# Nanobody replacements at the surface of a DUF6416 domain

The nanobody covered a patch of a DUF6416 domain-containing protein formed by a short loop, the helix following it, and a helix near the C-terminus. Charged side chains lay beside small hydrophobic ones across this surface. All structures and binding changes described here were computed predictions, with nothing measured at the bench.

Target sequence: MATTHMDDDDELWSNHDGGSGHDEPPPWQPGDRGRALTYWDTLDDTGRRVHGYLFADPGRRISGSEIVAELDLDPSGTKNAAKVMSGSLNRAGAAGAAAGRCYPYRWWKTPDGTVYAVKYEMAEIFSVALSL

Starting nanobody: QVKLEESGGGLVQAGGSLRLSCAASGSVSSINVVGWFRQAPGKEREFVADIVAVTGRIYYADSVKGRFTIYRDNYKNTVYLQMNSLKPEDTAVYYCNAFVSSERAEYWGQGTQVTVSS

A model of the two together, with the target as the first chain:
């Protein structure tokens, strides 16, 4: 049975659905802890909660439905999870631009919805920067 | 406050070696990560190598793996960068960097020039 946690060198990282623009920001590097603070500070509170949820369990592809439910991002229960996630992450583009880096997370479209993950290295960069 | 002082730069022929030193002083127990960046003329400063203080985990940029070795001497509060098999593209100012999470701050040394002649 396949593990639900990807190592940072898993082949699945190369087939994500994000980052297809022709002017992609540079990828994160281990030394980017100051840039991580800039990224974090540019997010809103909801964006920080979503990122924190991902950083708490690196390597797992986590469904948008799980994130929305666990963080109570749609208390009325009337919205599509993908739309709620897009709204919750709406500052991530500006945060990436401010930090000069791509998204710290990746996503994949599946038949059951979009899933999101962060690498172990990304979780460490942010954990050290934020004293988590 | 943390202060960082680099030394060991110079002119060297391609294929040669140099060892850079970074002496840390001040609140050295507060340092979470210490390492090296470099900046070549007309280019952005780029990551070279670092050590996470608590775990001892070491990271290298792909361009230097197998040629550069980072290590520390905790008694001297000094971090070293041993640079072997140097290439002209390694020519840059090398900067020591320390990250202190409790202060949300990075500290930088003044830089030391490394010039690799072909």

Residues were numbered sequentially along each chain, without an antibody numbering scheme. Each step made replacements in the incumbent, the best nanobody up to that point.

## CDR3 and CDR2 against the target helices

Step 1 combined F99Y and R104S in CDR3. F99 had rested against target R33, L37, V128 and A129, while R104 had lain on target L37 and formed a salt bridge with D41. Placed in the starting design, the pair shifted predicted binding very unfavorably and was dropped. The variant could not be positioned reliably. Losing the salt bridge or adding a hydroxyl at a largely hydrophobic site could each have contributed.

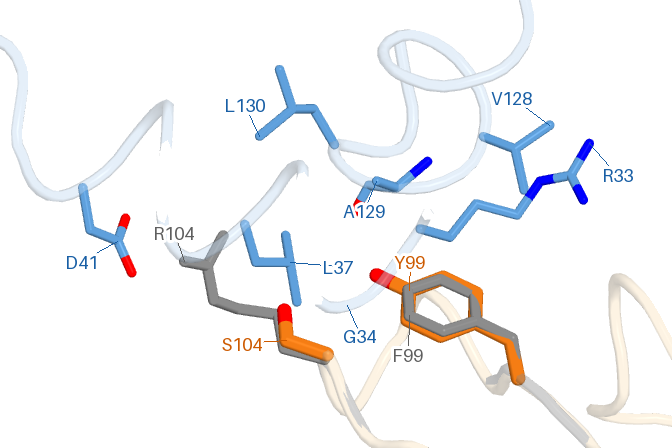
F99Y and R104S are overlaid on the earlier pose near target R33, L37, D41 and V128, with old side chains gray, new ones orange and target residues blue. These views use one predicted model apiece and draw its polar contacts as dashes; some don't hold up in repeat predictions, and the text doesn't count them.

Step 2 paired V52D in CDR2 with S101W in CDR3. V52 had grazed target R33 and E124; S101 had touched target S131 and hydrogen-bonded to the V128 backbone. Were the pair adopted, the target was expected to be held far more weakly, so the incumbent stayed. No dependable pose emerged. The aspartate may have repelled E124, or the tryptophan may have lacked room.

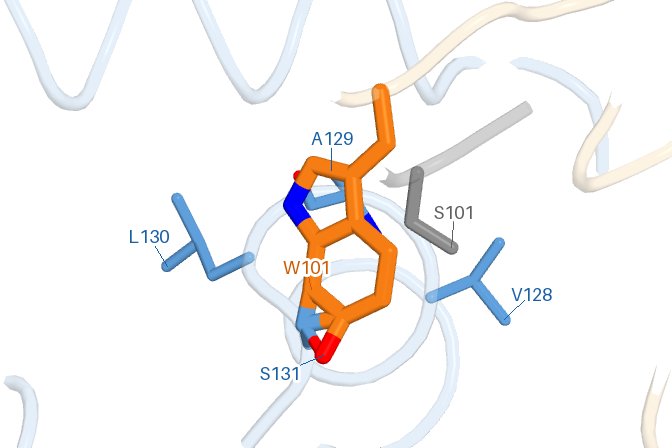
S101W is shown beside target V128, A129, L130 and S131.

Step 3 made R57L and Y59A in CDR2. R57 had formed a salt bridge with target E124, and Y59 had hydrogen-bonded to the same glutamate while leaning on target P30. Modelled binding strength seemed lower than the incumbent's, and neither replacement was kept. The new contacts were uncertain, but neither leucine nor alanine could offer a polar side chain to the carboxylate, a plausible cause.

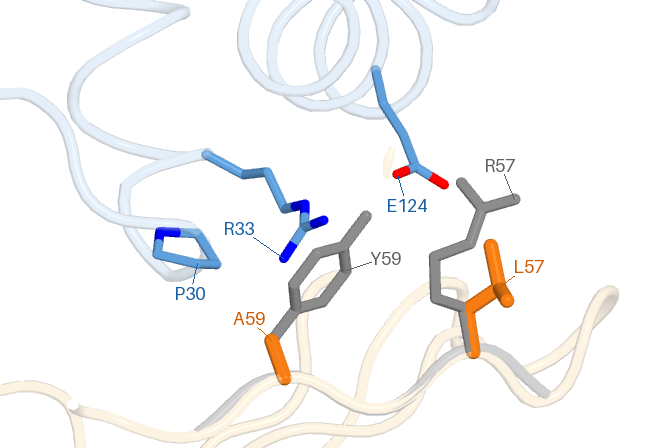
R57L and Y59A are overlaid on the earlier pose with target P30, R33 and E124.

Step 4 tried R104V alone, replacing the arginine that met target L37 and D41. It shifted computed binding sharply for the worse and was discarded. Although no trustworthy pose remained, the loss belonged to this position. Valine was hydrophobic enough to suit a leucine, so the arginine's reach, its charge, or both were probably what mattered.

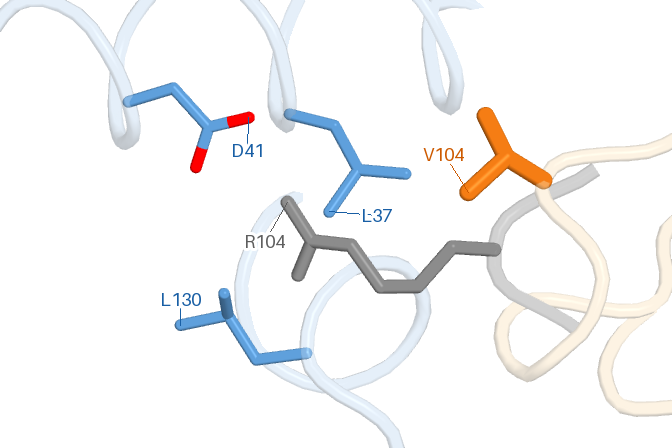
R104V is shown with target L37, D41 and L130.

Step 5 introduced V52I and A53I in CDR2. V52 had only brushed target R33 and E124, and A53 had made no lasting contact. With both adopted, the target was predicted to be held more tightly, and the variant became the incumbent. I52 settled against target E124 and V128, while I53 still had no steady partner. The extra carbon at 52 plausibly filled a gap, though the replacements were not tested separately.

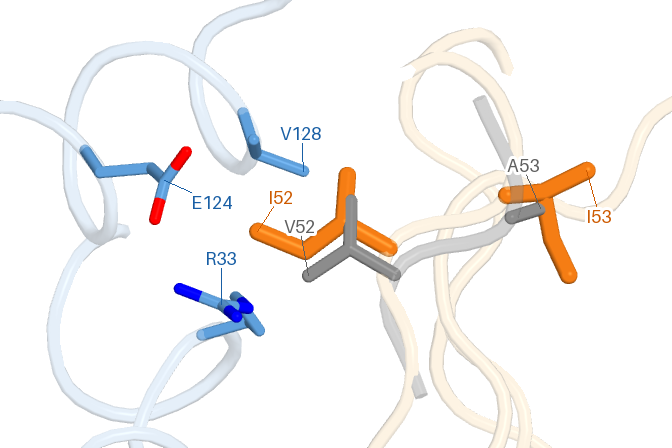
V52I and A53I are shown with target R33, E124 and V128.

## Around target R33 and L37

Step 6 made D50A and R57K in CDR2, where D50 had formed a salt bridge with target R33 and R57 another with target E124. Predicted binding strength fell far below the incumbent's, and the pair was rejected. The variant's placement was unresolved. Lysine preserved a positive charge whereas alanine erased a negative one, making D50A the likelier cause, although lysine's different geometry could also have mattered.

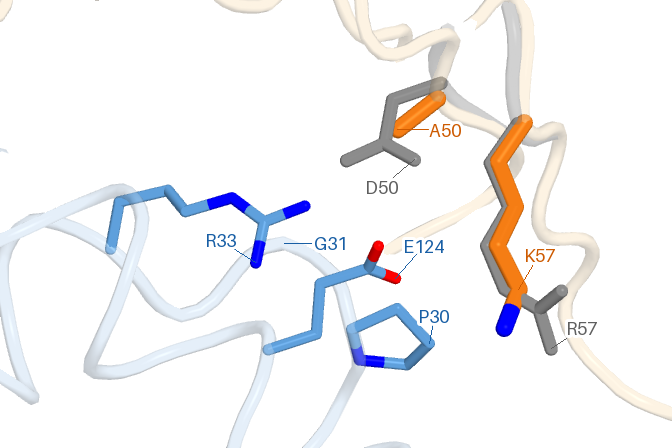
D50A and R57K are overlaid on the earlier pose near target P30, G31, R33 and E124.

Step 7 tested F99D, removing the CDR3 ring that now lay against target R33, L37 and A129. In the incumbent, it produced a large unfavorable shift in modelled binding and was not kept. No convincing complex was found. Even with R33 nearby as a possible partner, a short, strongly hydrated carboxylate apparently could not stand in for a broad nonpolar ring.

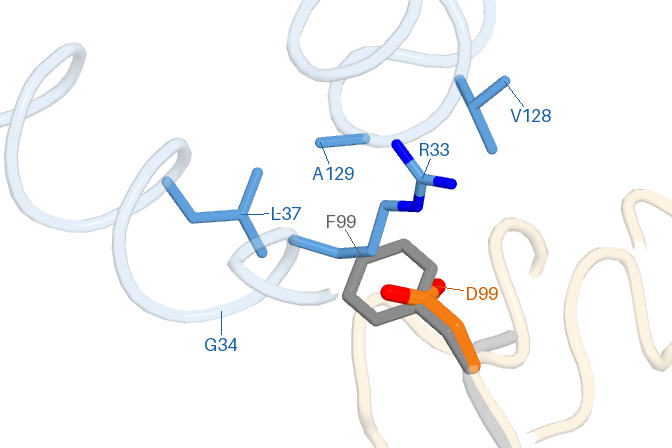
F99D is overlaid on the earlier pose among target R33, L37, V128 and A129.

Step 8 combined I52V with F99Y. I52 had contacted target E124 and V128, and F99 had contacted target R33, L37 and A129. Were these adopted, the target was expected to be held more weakly, so the incumbent stood.

V52 kept E124 but lost V128. Y99 touched R33, V128 and A129 and hydrogen-bonded to the A129 backbone, but left L37. Elsewhere, binder V33 reached target V128, binder N97 hydrogen-bonded to target R33, and the binder's S101 backbone bonded to target S131, while the salt bridge from binder R104 to target D41 disappeared. The new hydrogen bonds seemingly did not repay the lost packing and charge pairing.

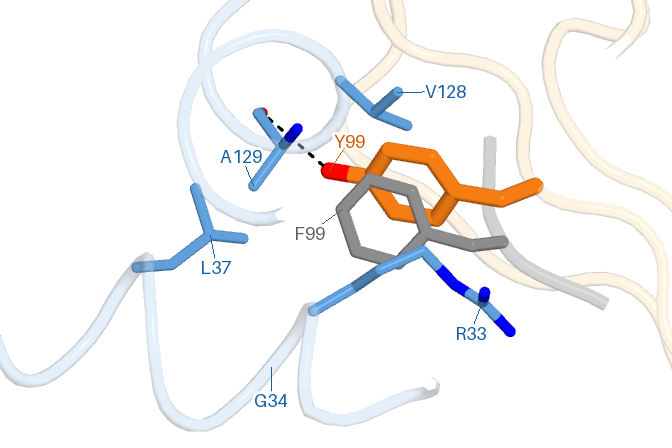
F99Y is shown among target R33, G34, L37, V128 and A129.

Step 9 made V33A in CDR1 and V54A in CDR2. Binder V33 had rested on target R33, and V54 had had no persistent contact. Computed binding strength seemed higher than the incumbent's, and both were carried forward. A33 still touched target R33, and binder F99 regained target V128. A smaller residue at 33 may have let the ring settle better, but a contribution from V54A could not be excluded.

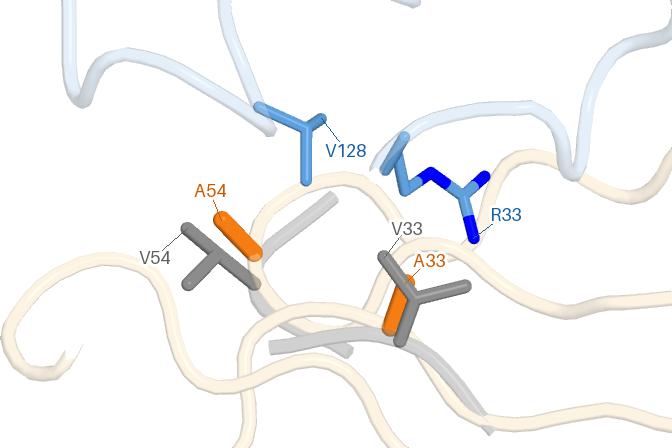
V33A and V54A are shown with target R33 and V128.

Step 10 paired A33V with R104S. Binder A33 had touched target R33, and R104 had engaged target L37 and D41. Together they shifted predicted binding very unfavorably and were dropped. The new contacts could not be read with confidence. Earlier designs had docked with valine at 33, whereas every removal of R104 had fared badly, so the missing arginine was the stronger suspect.

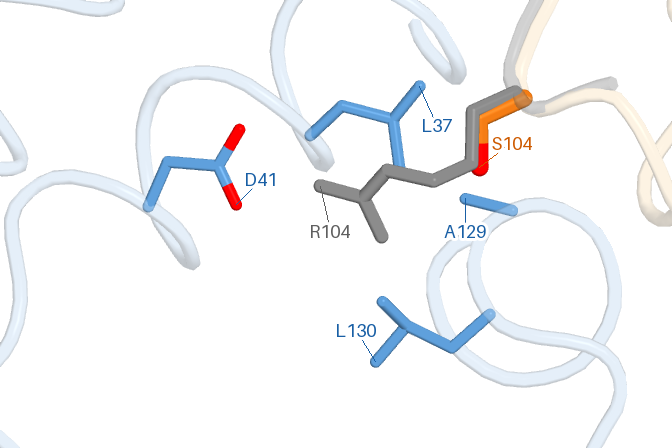
R104S is overlaid on the earlier pose near target L37, D41, A129 and L130.

## Along target E124 and V128

Step 11 tried S101A in CDR3, removing the hydroxyl that bonded to the backbone of target V128. With alanine there, the target was predicted to be held about equally tightly, and the incumbent was retained. A101 made only glancing contact with target V128, A129 and S131. The hydrogen bond apparently added little, perhaps because water could satisfy the same backbone group.

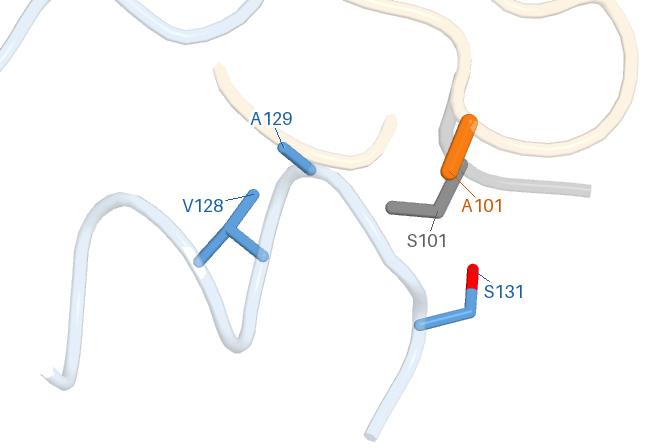
S101A is shown beside target V128, A129 and S131.

Step 12 made I52R, at the CDR2 position that lay against target E124 and V128. Modelled binding strength came out lower than the incumbent's, and isoleucine stayed. R52 still touched V128 but brought its positive charge close to target R33. Binder R57 also lost its salt bridge to E124, and Y59 its hydrogen bond. Repulsion and disturbance of these existing partners probably explained why a nearby glutamate did not make arginine welcome.

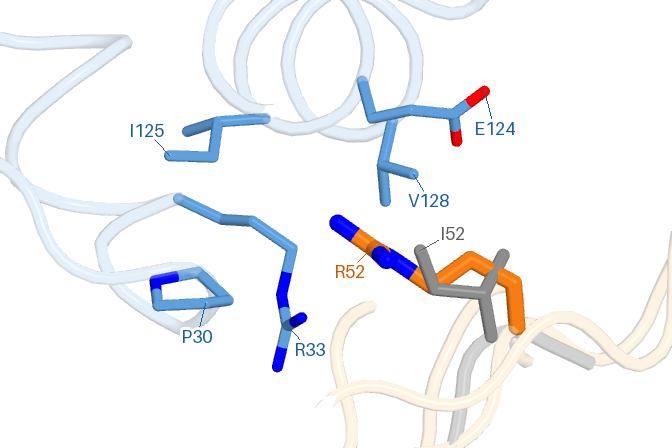
I52R is shown with target P30, R33, E124, I125 and V128.

Step 13 introduced T55V in CDR2, where threonine had just skimmed target E124. Placed in the incumbent, it shifted computed binding favorably and was carried forward. V55 touched E124 just as lightly, so the contacts did not explain the gain. Exchanging a hydroxyl for a methyl may have influenced the loop itself.

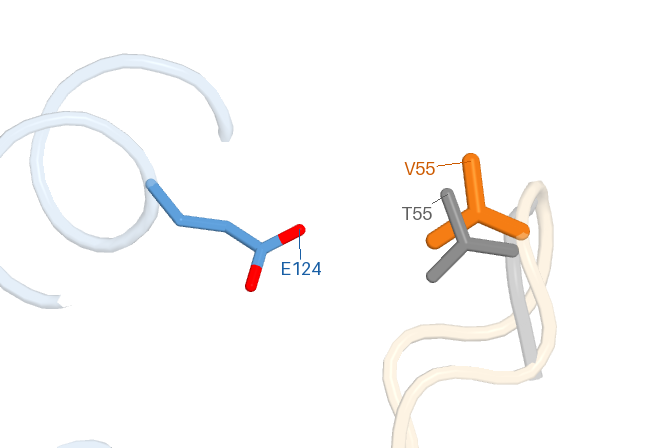
T55V is shown beside target E124.

## CDR3 at the target's C-terminus, and CDR1

Step 14 repeated S101A in the new incumbent, whose serine still bonded to the backbone of target V128. Were it adopted, the target was expected to be held about as tightly as before, and serine stayed. A101 again only brushed target V128, A129 and S131, supporting the inference that the bond was dispensable.

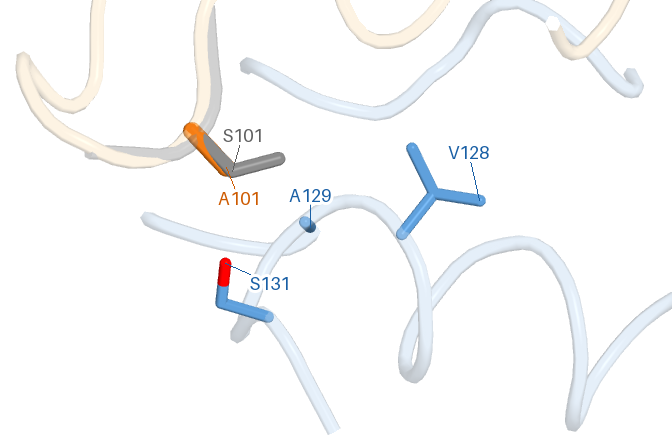
S101A is shown with target V128, A129 and S131.

Step 15 combined S101W and S102D in CDR3. S101 had bonded to the target's V128 backbone, and S102 had grazed target S131. Predicted binding strength seemed far lower than the incumbent's, and the pair was discarded. No reliable arrangement emerged. Since alanine had been tolerated at 101, tryptophan's bulk was a likelier problem than the lost hydroxyl. Both tryptophan variants also carried a new aspartate, however, which left the cause open.

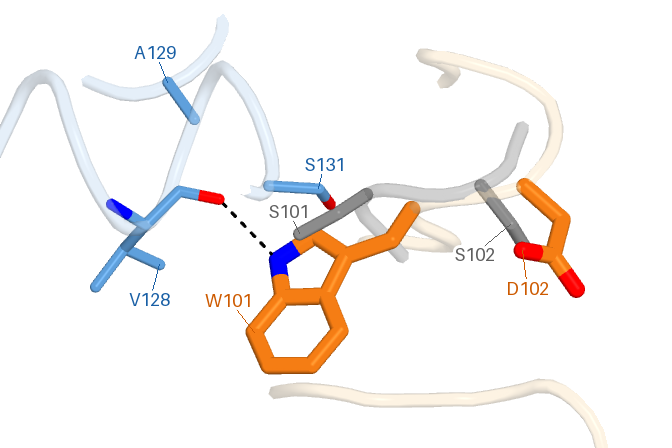
S101W and S102D are shown near target V128, A129 and S131.

Step 16 made V28T and V34I in CDR1, where neither valine had touched the target consistently. The pair left modelled binding about where it was and was not taken up. Neither new side chain found a steady partner, which probably explained why these modest changes in polarity and size mattered little.

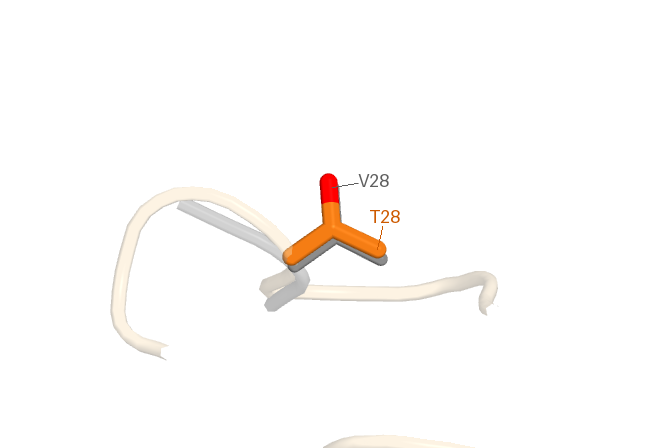
V28T is shown with no target residue close enough to be drawn.

Step 17 joined S101A to A105R in CDR3. The serine had bonded to the backbone of target V128, while A105 had had no regular contact. With both in place, the target was predicted to be held about equally tightly, so the incumbent remained. A101 lightly touched target V128, A129 and S131. R105 engaged nothing steadily, suggesting that extra positive charge offered little without a partner.

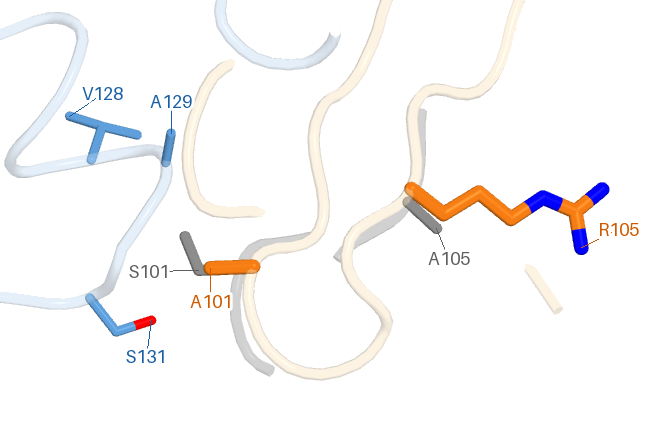
S101A and A105R are shown with target V128, A129 and S131.

Step 18 combined V34I and S101A, changing a CDR1 residue without stable target contact and the serine bonded to target V128. Computed binding strength seemed roughly level with the incumbent's, and neither was kept. I34 made no lasting contact, while A101 now rested against target S131, an interaction apparently too minor to matter.

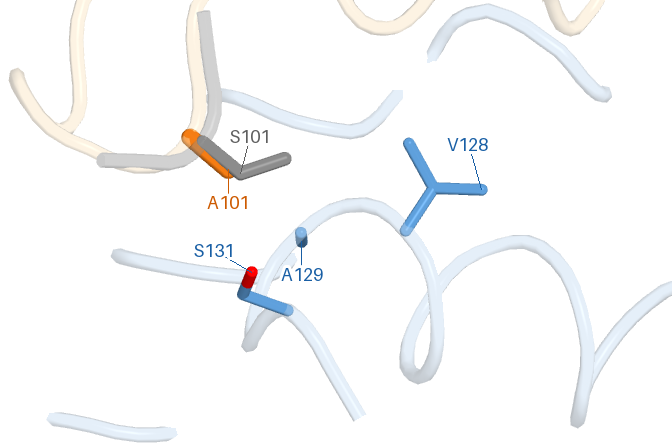
S101A is shown next to target V128, A129 and S131.

## The whole interface

The best design was the incumbent from step 13, carrying V33A, V52I, A53I, V54A and T55V. Its predicted binding was far better than the starting nanobody's, and its interface was modelled with confidence.

Final nanobody: QVKLEESGGGLVQAGGSLRLSCAASGSVSSINAVGWFRQAPGKEREFVADIIIAVGRIYYADSVKGRFTIYRDNYKNTVYLQMNSLKPEDTAVYYCNAFVSSERAEYWGQGTQVTVSS

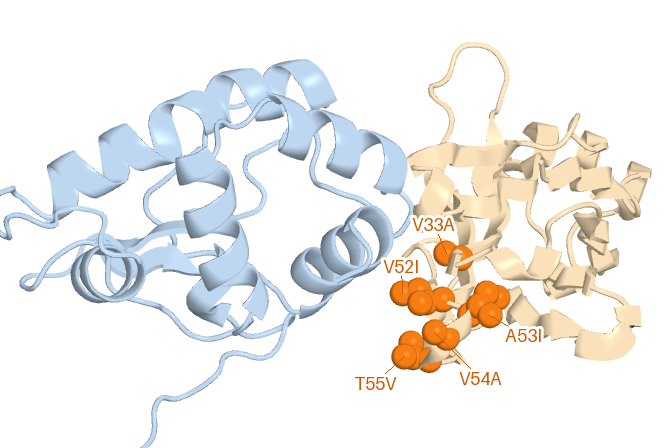
The whole complex is shown with the target pale blue, the binder pale orange and side chains that differ from the start as orange spheres.

The predictions favored a nonpolar center flanked by matched charges. Binder F99 supplied an aromatic ring against target R33, L37, V128 and A129. Around it, acidic D50 met target R33, R57 and Y59 shared target E124, and the long, basic R104 crossed target L37 to reach D41. Single replacements supported F99 and R104 most directly, while the evidence for D50, R57 and Y59 came from pairs. Framework F37 and F47 covered the target's Q29 to G31 loop and binder E106 touched target G34, but these were never varied.

The predictions also favored isoleucine at binder position 52 and alanine at 33, each introduced with a companion replacement, and valine at 55. Position 101 accepted either serine or alanine. They argued against shortening and neutralizing R104, placing aspartate at 99 or a charge at 52, stripping target R33 or E124 of polar partners, and, less certainly, putting tyrosine at 99 or a bulky side chain at 101.